Tuning an antibody against a bacterial SPOR domain protein

The target is a bacterial SPOR domain-containing protein, possibly just one domain of it, and the binder is an antibody Fv.

Target sequence: MPDAVKSRYVIQLERPGERVDMEFVRALLGGTGVELDAEYGPVPVNPGLGRFVVRGFASPEARALAERIPGIKFFADARQQPVD

Starting antibody: VH: EVQLVESGGGVVQPGRSLRLSCAASGFTFSKYASHWVRQAPGRGLEWVAVISLLGGETHYVDSVKGRFTISRDNSKNTLYLQMNSLRAEDTAVYFCASESDEYPNTIGYWGQGTLVTVSS VL: DIQMTQSPSSLSASVGDRVTITCRASQSIGFWLNWYQQKPGKAPNLLIFAASDLLSGVPSRFSGSGSGTEFTLTISSLQPEDFAAYYCLQQYSSPATFGQGTRLEIK

The two are predicted to dock like this:
């Protein structure tokens, strides 16, 4: 069985009126196959818009499933950990 | 090709109203927050308002609160700015802007702007 | 509200010069600072997002640095087409706020 290729992403959530903590994010993205970085976030980016970011790894399939959820967007992780 | 095209600018007297529209194309408008930014003649940029992608959250610069209303119709790919009780200091070019589909938390796409002149 | 203080307000320089523009935030904004260029009569164009990340297609002579409260935009070898106004923008907190701008003039 071929292994799924996973890439690292910044995952932006825009969920106005929601209390966005990591428990909320895990529940929201549960079942998509996204692997969340438990040590990162949710980081407020524009909390007045209900906007937060987390980081994680996802195959193209997991990304596509997650992006169907309202307010979820994936971006390349330009602020990745030091190259190692 | 991403396009944002503003319309509805013009010359109006103080105390009157204007409604600006912005037609979006070339990207999935409903997936991104949208902004209005204005620039008085010879002056710097001033952020005016933002609306979330589904329209559930709005924020304004203090000088327009209670007078301006940002809204969107995702079925028409259109952003609006209702400007009531206009004042001379609202005279500016108004830019429609959208957040980028490539870079997080950035205003990445801009229209050409529409001029609003408020004078007696 | 977060105030952005941009300096200098205007700057004259020659082709080939190195120029630096600074923005200071009234409180920490992490790295959520964007830089825009605006040529006369045109809409602004994004140059740099997240303090230091250059947009595709922006010349490599442009660079950004900083985090927290202090940020810089540097043009390493000024070209005639770089005559423009430059603005920083914080989008960490609503209302978003621009710096007052820097008008860059070529001598």

The site spans strands carrying Q12, E14, R51, K73 and F75, neighbouring loops, and the stretch from P44 to L49. Antibody residues are marked HC (heavy chain) or LC (light chain) and numbered sequentially along each chain; unmarked residues are the target's. All structures and outcomes here come from computer prediction, and real binding may differ.

1. If we mutate HC E to Q at position 99 and HC P to M at 104, do we lose predicted affinity? Yes, it falls, and no reliable pose emerges. In the starting design, HC E99 forms a salt bridge with R51 and HC P104 rests against F75. Glutamine lacks the charge and methionine the rigid ring, so either could be responsible.

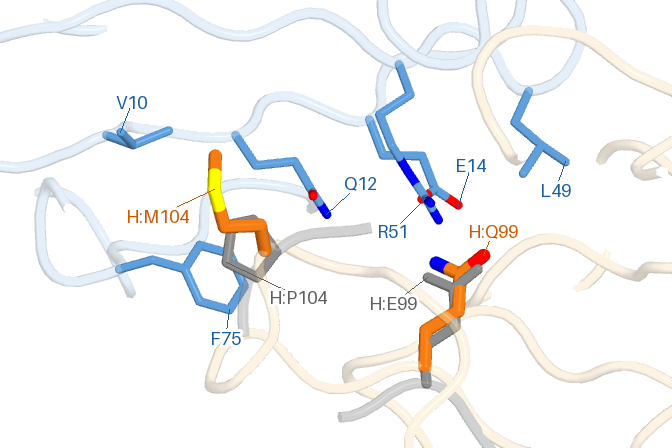
HC E99Q and P104M overlaid on the earlier pose near R51 and F75, with old side chains gray, new ones orange and target residues blue. Throughout, dashed lines are the polar contacts of just the one model drawn; the description keeps to bonds found in a majority of the models.

2. Do HC L to N at position 53 and LC S to E at 94 damage modelled binding? They don't; it improves, and this becomes the running best. LC E94 keeps serine's hydrogen bond to N46, and its longer side chain also reaches L49. That may offset losses elsewhere: HC N53 gives up leucine's contacts with E14, and HC V50 and HC E57 leave L49.

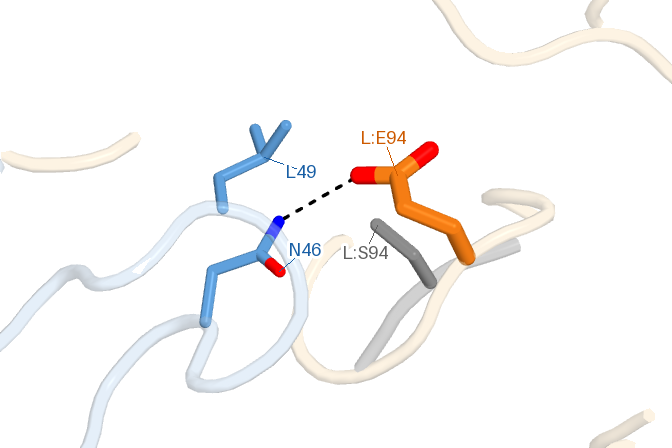
LC S94E beside N46 and L49.

3. True or false: HC N to D at position 105, LC S to G at 56 and LC Y to S at 92 favor predicted binding? False; they strongly disfavor it, leaving the pose uncertain. HC N105 hydrogen-bonds to Q12, V45 and R51, while LC Y92 covers P44, V45 and P47. Aspartate loses a side-chain donor and serine loses the ring, both likelier causes than LC 56, which has no steady contact.

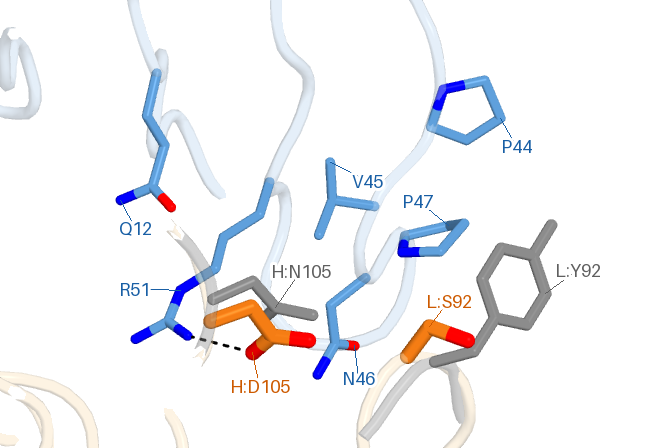
HC N105D and LC Y92S with Q12, P44 to P47 and R51.

4. Does HC Y to N at position 32 cost predicted affinity? No, it stays about the same. Packing against K73 gives way to a hydrogen bond with it, apparently an even trade. The running best stands.

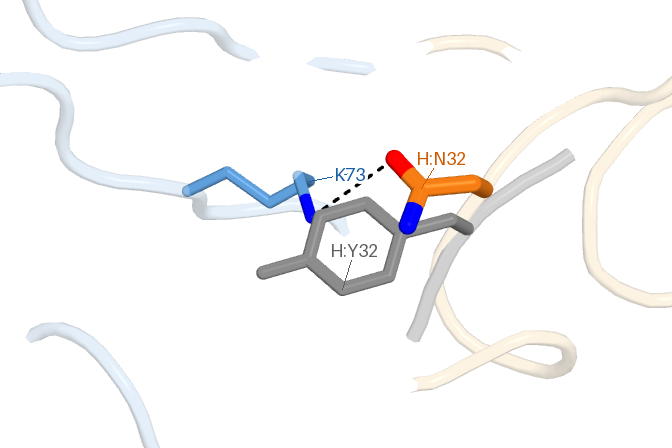
HC Y32N next to K73.

5. Is modelled binding harmed by HC N to K at position 53, LC Y to F at 92 and LC E to V at 94? It is; binding suffers, with no dependable placement. Valine cannot make glutamate's side-chain hydrogen bond to N46, and the new lysine may repel nearby K73. Phenylalanine keeps the ring that covers P44, V45 and P47.

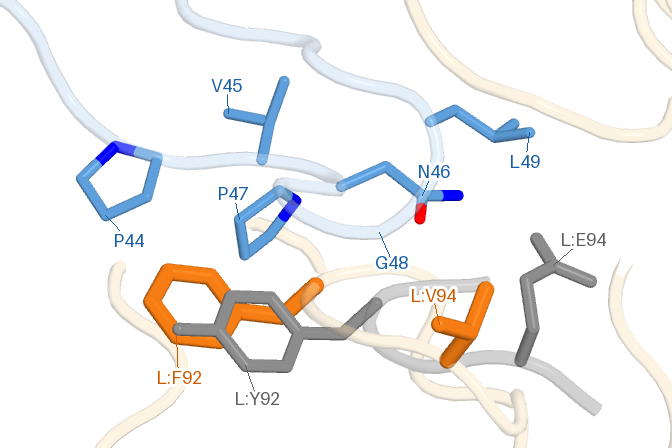
LC Y92F and E94V along P44 to L49.

6. True or false: HC E to Q at position 99, HC S to T at 100 and HC Y to R at 103 help predicted binding? False; it drops sharply, and the pose is unresolved. HC S100 and HC Y103 only graze F75, so suspicion falls again on removing the charge paired with R51, though that mutation is not isolated.

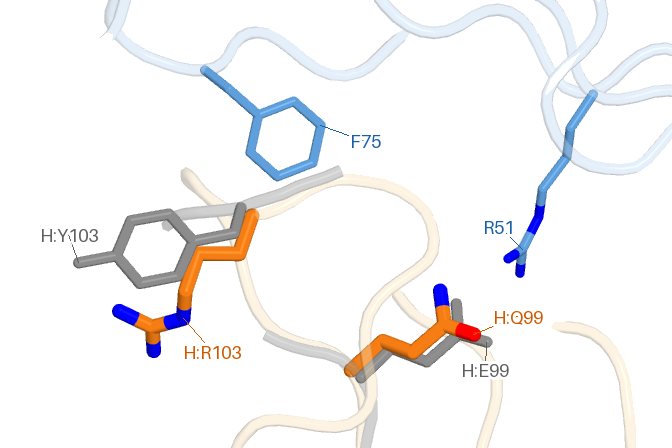
HC E99Q and Y103R overlaid on the earlier pose near R51 and F75.

7. If we mutate HC N to G at position 105, do we lose predicted affinity? Yes, a great deal, and no convincing complex forms. Glycine removes the side chain that packs against V45 and bonds to R51. Its flexibility may also unsettle the backbone bond to Q12.

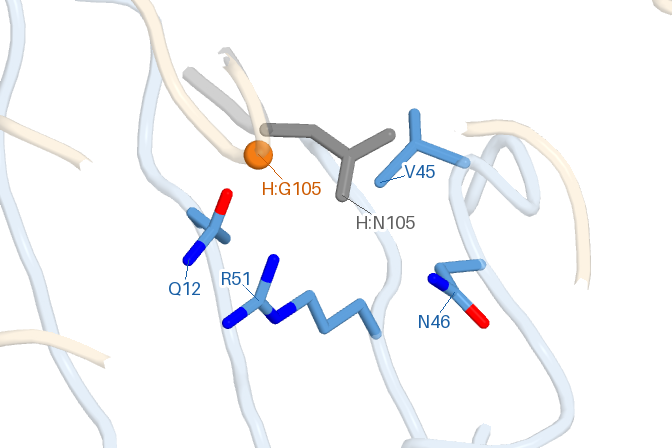
HC N105G overlaid on the earlier pose among Q12, V45, N46 and R51.

8. Does LC Y to F at position 92 alone damage modelled binding? It doesn't; binding is stable, and the running best stays. Both rings lie against P44, V45 and P47, so the hydroxyl seems dispensable. The loss in variant 5 probably comes from its other mutations.

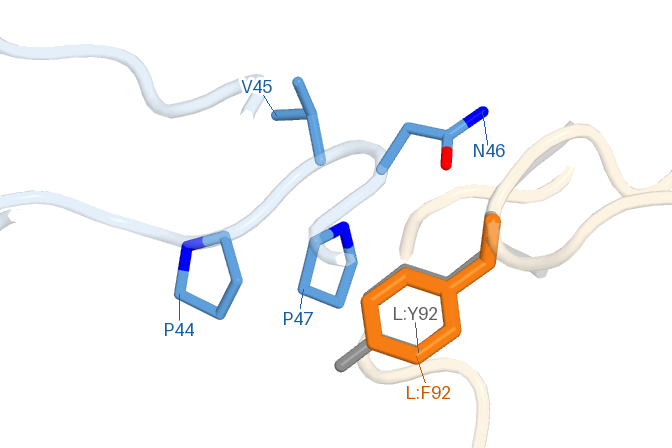
LC Y92F against P44 to P47.

9. True or false: HC E to D at position 99, LC D to L at 53 and LC E to T at 94 favor predicted binding? False; it is far weaker, with no trustworthy pose. Aspartate keeps the charge but may be too short to reach R51. Threonine could disturb the contacts with N46 and L49, while LC D53 has no steady partner to lose.

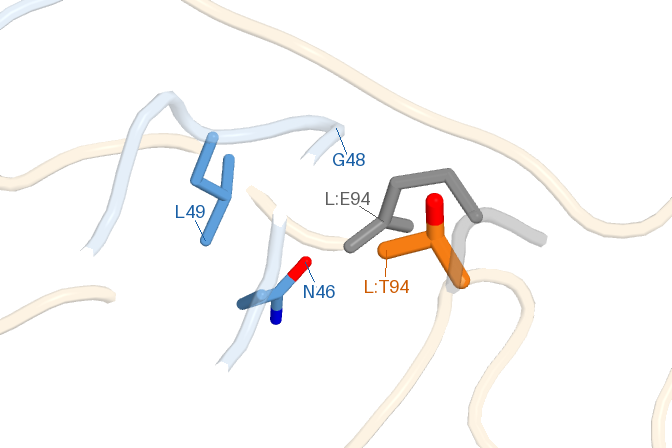
LC E94T near N46, G48 and L49.

10. Does HC E to Q at position 57 cost predicted affinity? No, we gain a lot, and have a new running best. Glutamate only packs against P16. Glutamine keeps that contact, packs against L49, and hydrogen-bonds to E14 and the L49 backbone. The likely reason is that an amide can donate hydrogen bonds where a carboxylate would repel E14.

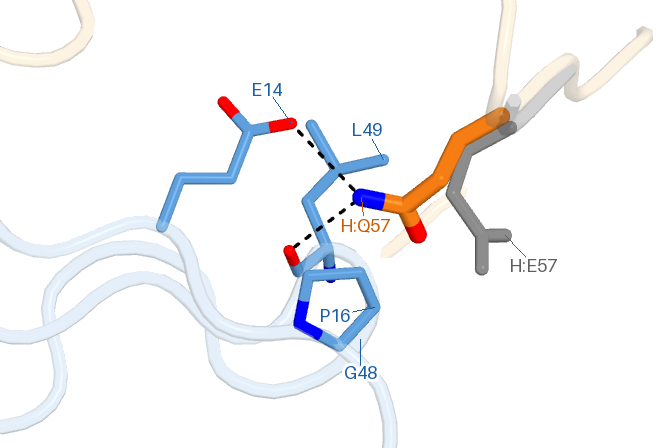
HC E57Q among E14, P16 and L49.

11. Is modelled binding harmed by HC A to G at position 33, HC N to V at 53 and LC Y to F at 92? It isn't; binding improves, and the variant becomes the running best. HC S52 and the backbones of HC V53 and HC L54 now hydrogen-bond to E14. LC F92 adds P44 to its packing, while HC 33 still just brushes R51. The tighter fit around E14 may explain the gain, but no single mutation can claim it.

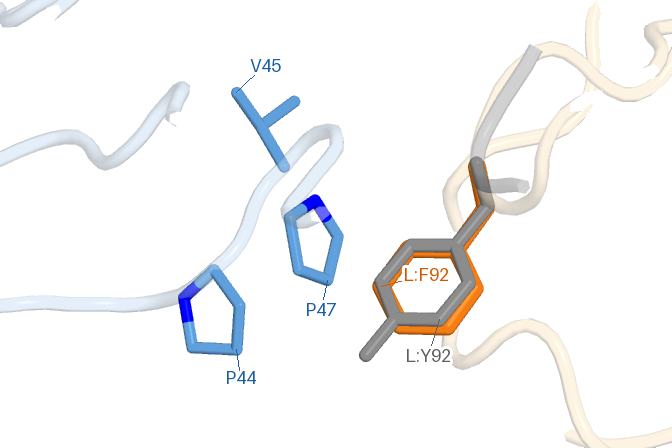
LC Y92F against P44, V45 and P47.

12. True or false: HC Y to N at position 32 and HC Y to P at 103 help predicted binding? False; they hurt it badly. HC N32 keeps a hydrogen bond to K73 without the packing, and HC S52 and HC L54 lose E14. Since asparagine is tolerated in variant 4, proline may be distorting its loop, although HC 103 only skims F75 either way.

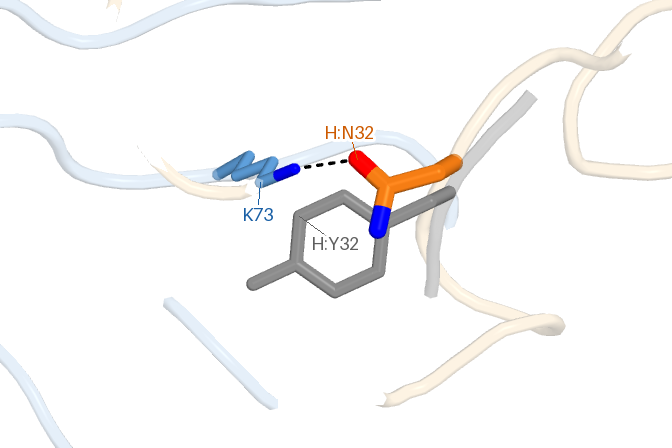
HC Y32N beside K73.

13. If we mutate HC Y to D at position 32, LC D to N at 53 and LC L to I at 55, do we lose predicted affinity? Yes, it falls. HC D32 and HC D101 both form salt bridges with K73, but tyrosine's packing goes, HC L54 leaves E14 and HC P104 leaves Q12. The new LC residues make no steady contact. Charge pairing at K73 seems not to repay the losses.

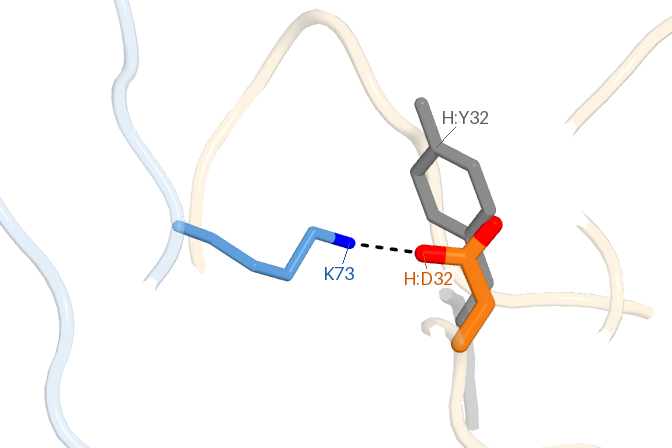
HC Y32D facing K73.

14. Do HC K to T at position 31, HC S to E at 52 and HC Y to E at 103 damage modelled binding? They do; it weakens. HC T31 gains a backbone bond to K73, and HC 103 stays marginal. HC E52 reaches L49 and pairs with R51, but replaces serine's hydrogen bond to E14 with a like charge, plausibly the greater effect.

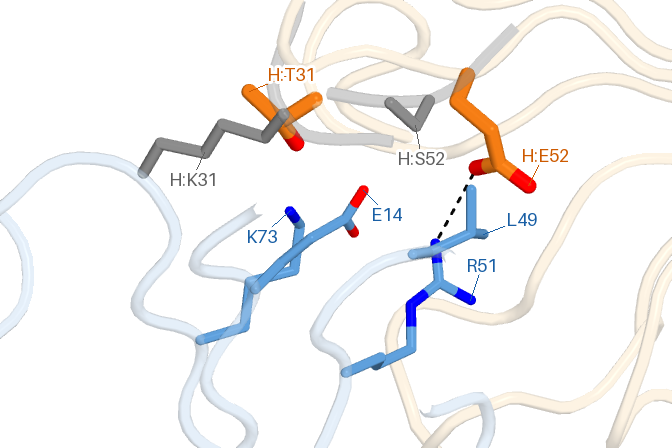
HC S52E and K31T with E14, L49, R51 and K73.

15. True or false: HC G to A at position 33, HC D to G at 101 and HC P to F at 104 favor predicted binding? False; it falls steeply. HC F104 still touches V53 and F75 but trades Q12 for V10, the pose shifts, and HC S52 and HC L54 lose E14. The other mutated positions barely meet the target, so the bulky ring may be displacing the antibody.

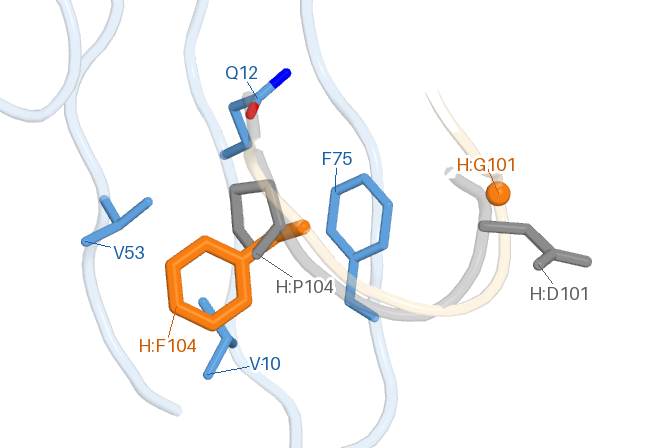
HC P104F and D101G near V10, Q12, V53 and F75.

16. Do HC E to Y at position 102, LC D to S at 53 and LC E to S at 94 cost predicted affinity? Yes, it declines. The first two stay peripheral. LC S94 still bonds to N46 but no longer reaches L49, while HC Q57 loses its bond to L49 and HC N105 leaves N46. This fits the idea that glutamate's length helps at LC 94.

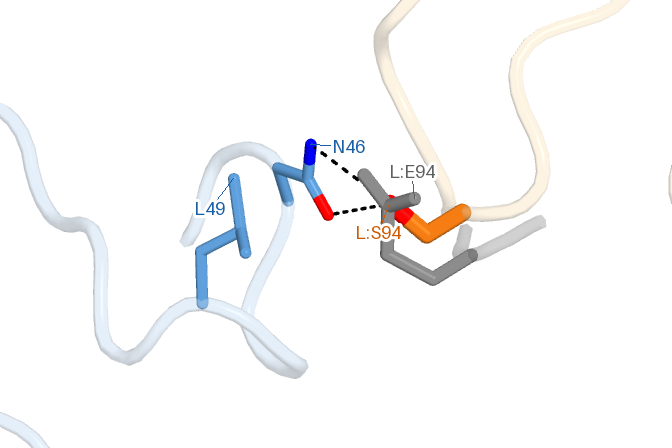
LC E94S beside N46 and L49.

17. Is modelled binding harmed by LC Q to V at position 91 and LC A to Q at 96? It is, severely. The backbone bond from LC 91 to N46 disappears, and LC Q96 only grazes N46. HC S52 and HC L54 lose bonds to E14, which now lies near the like charge of HC E99. The local contacts don't explain these more distant changes.

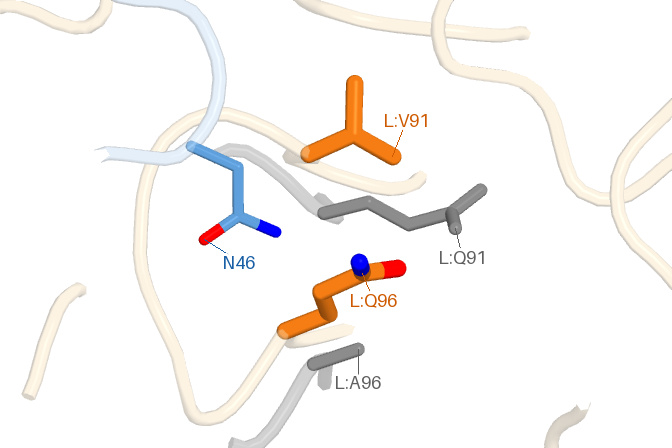
LC Q91V and A96Q around N46.

The overall best is variant 11, with a confidently modelled interface and far better predicted binding than the start. It carries HC A33G, HC L53V, HC E57Q, LC Y92F and LC S94E.

Final antibody: VH: EVQLVESGGGVVQPGRSLRLSCAASGFTFSKYGSHWVRQAPGRGLEWVAVISVLGGQTHYVDSVKGRFTISRDNSKNTLYLQMNSLRAEDTAVYFCASESDEYPNTIGYWGQGTLVTVSS VL: DIQMTQSPSSLSASVGDRVTITCRASQSIGFWLNWYQQKPGKAPNLLIFAASDLLSGVPSRFSGSGSGTEFTLTISSLQPEDFAAYYCLQQFSEPATFGQGTRLEIK

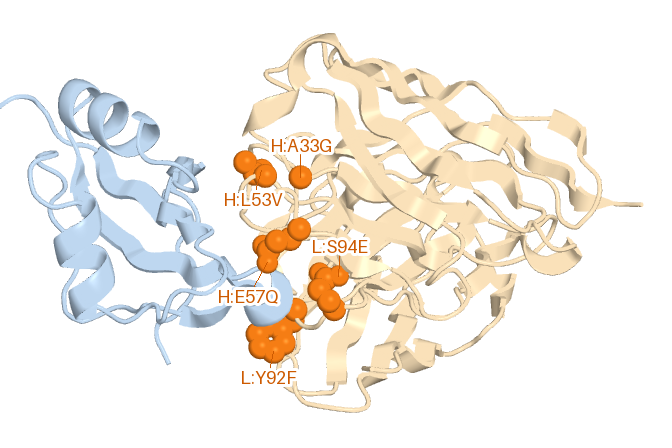
The final complex, target pale blue and antibody pale orange, with side chains that differ from the start as orange spheres.

So what does this target want? The predictions favor neutral hydrogen-bond donors around E14 and L49: serine at HC 52, the backbone of HC 53 and 54, and above all glutamine at HC 57. They favor asparagine at HC 105, linking Q12, V45, N46 and R51, with HC E99 pairing with R51 and compact HC P104 against F75. The P44 to P47 stretch suits an aromatic ring at LC 92, with or without a hydroxyl, and N46 is served by LC Q91 and LC E94. K73 accepts tyrosine or, in an earlier background, asparagine at HC 32.

The clearest things to avoid are glycine at HC 105 and glutamate at HC 57. Evidence from combined mutations also argues against acid at HC 52, a neutral or shorter side chain at HC 99, proline at HC 103 and bulk at HC 104.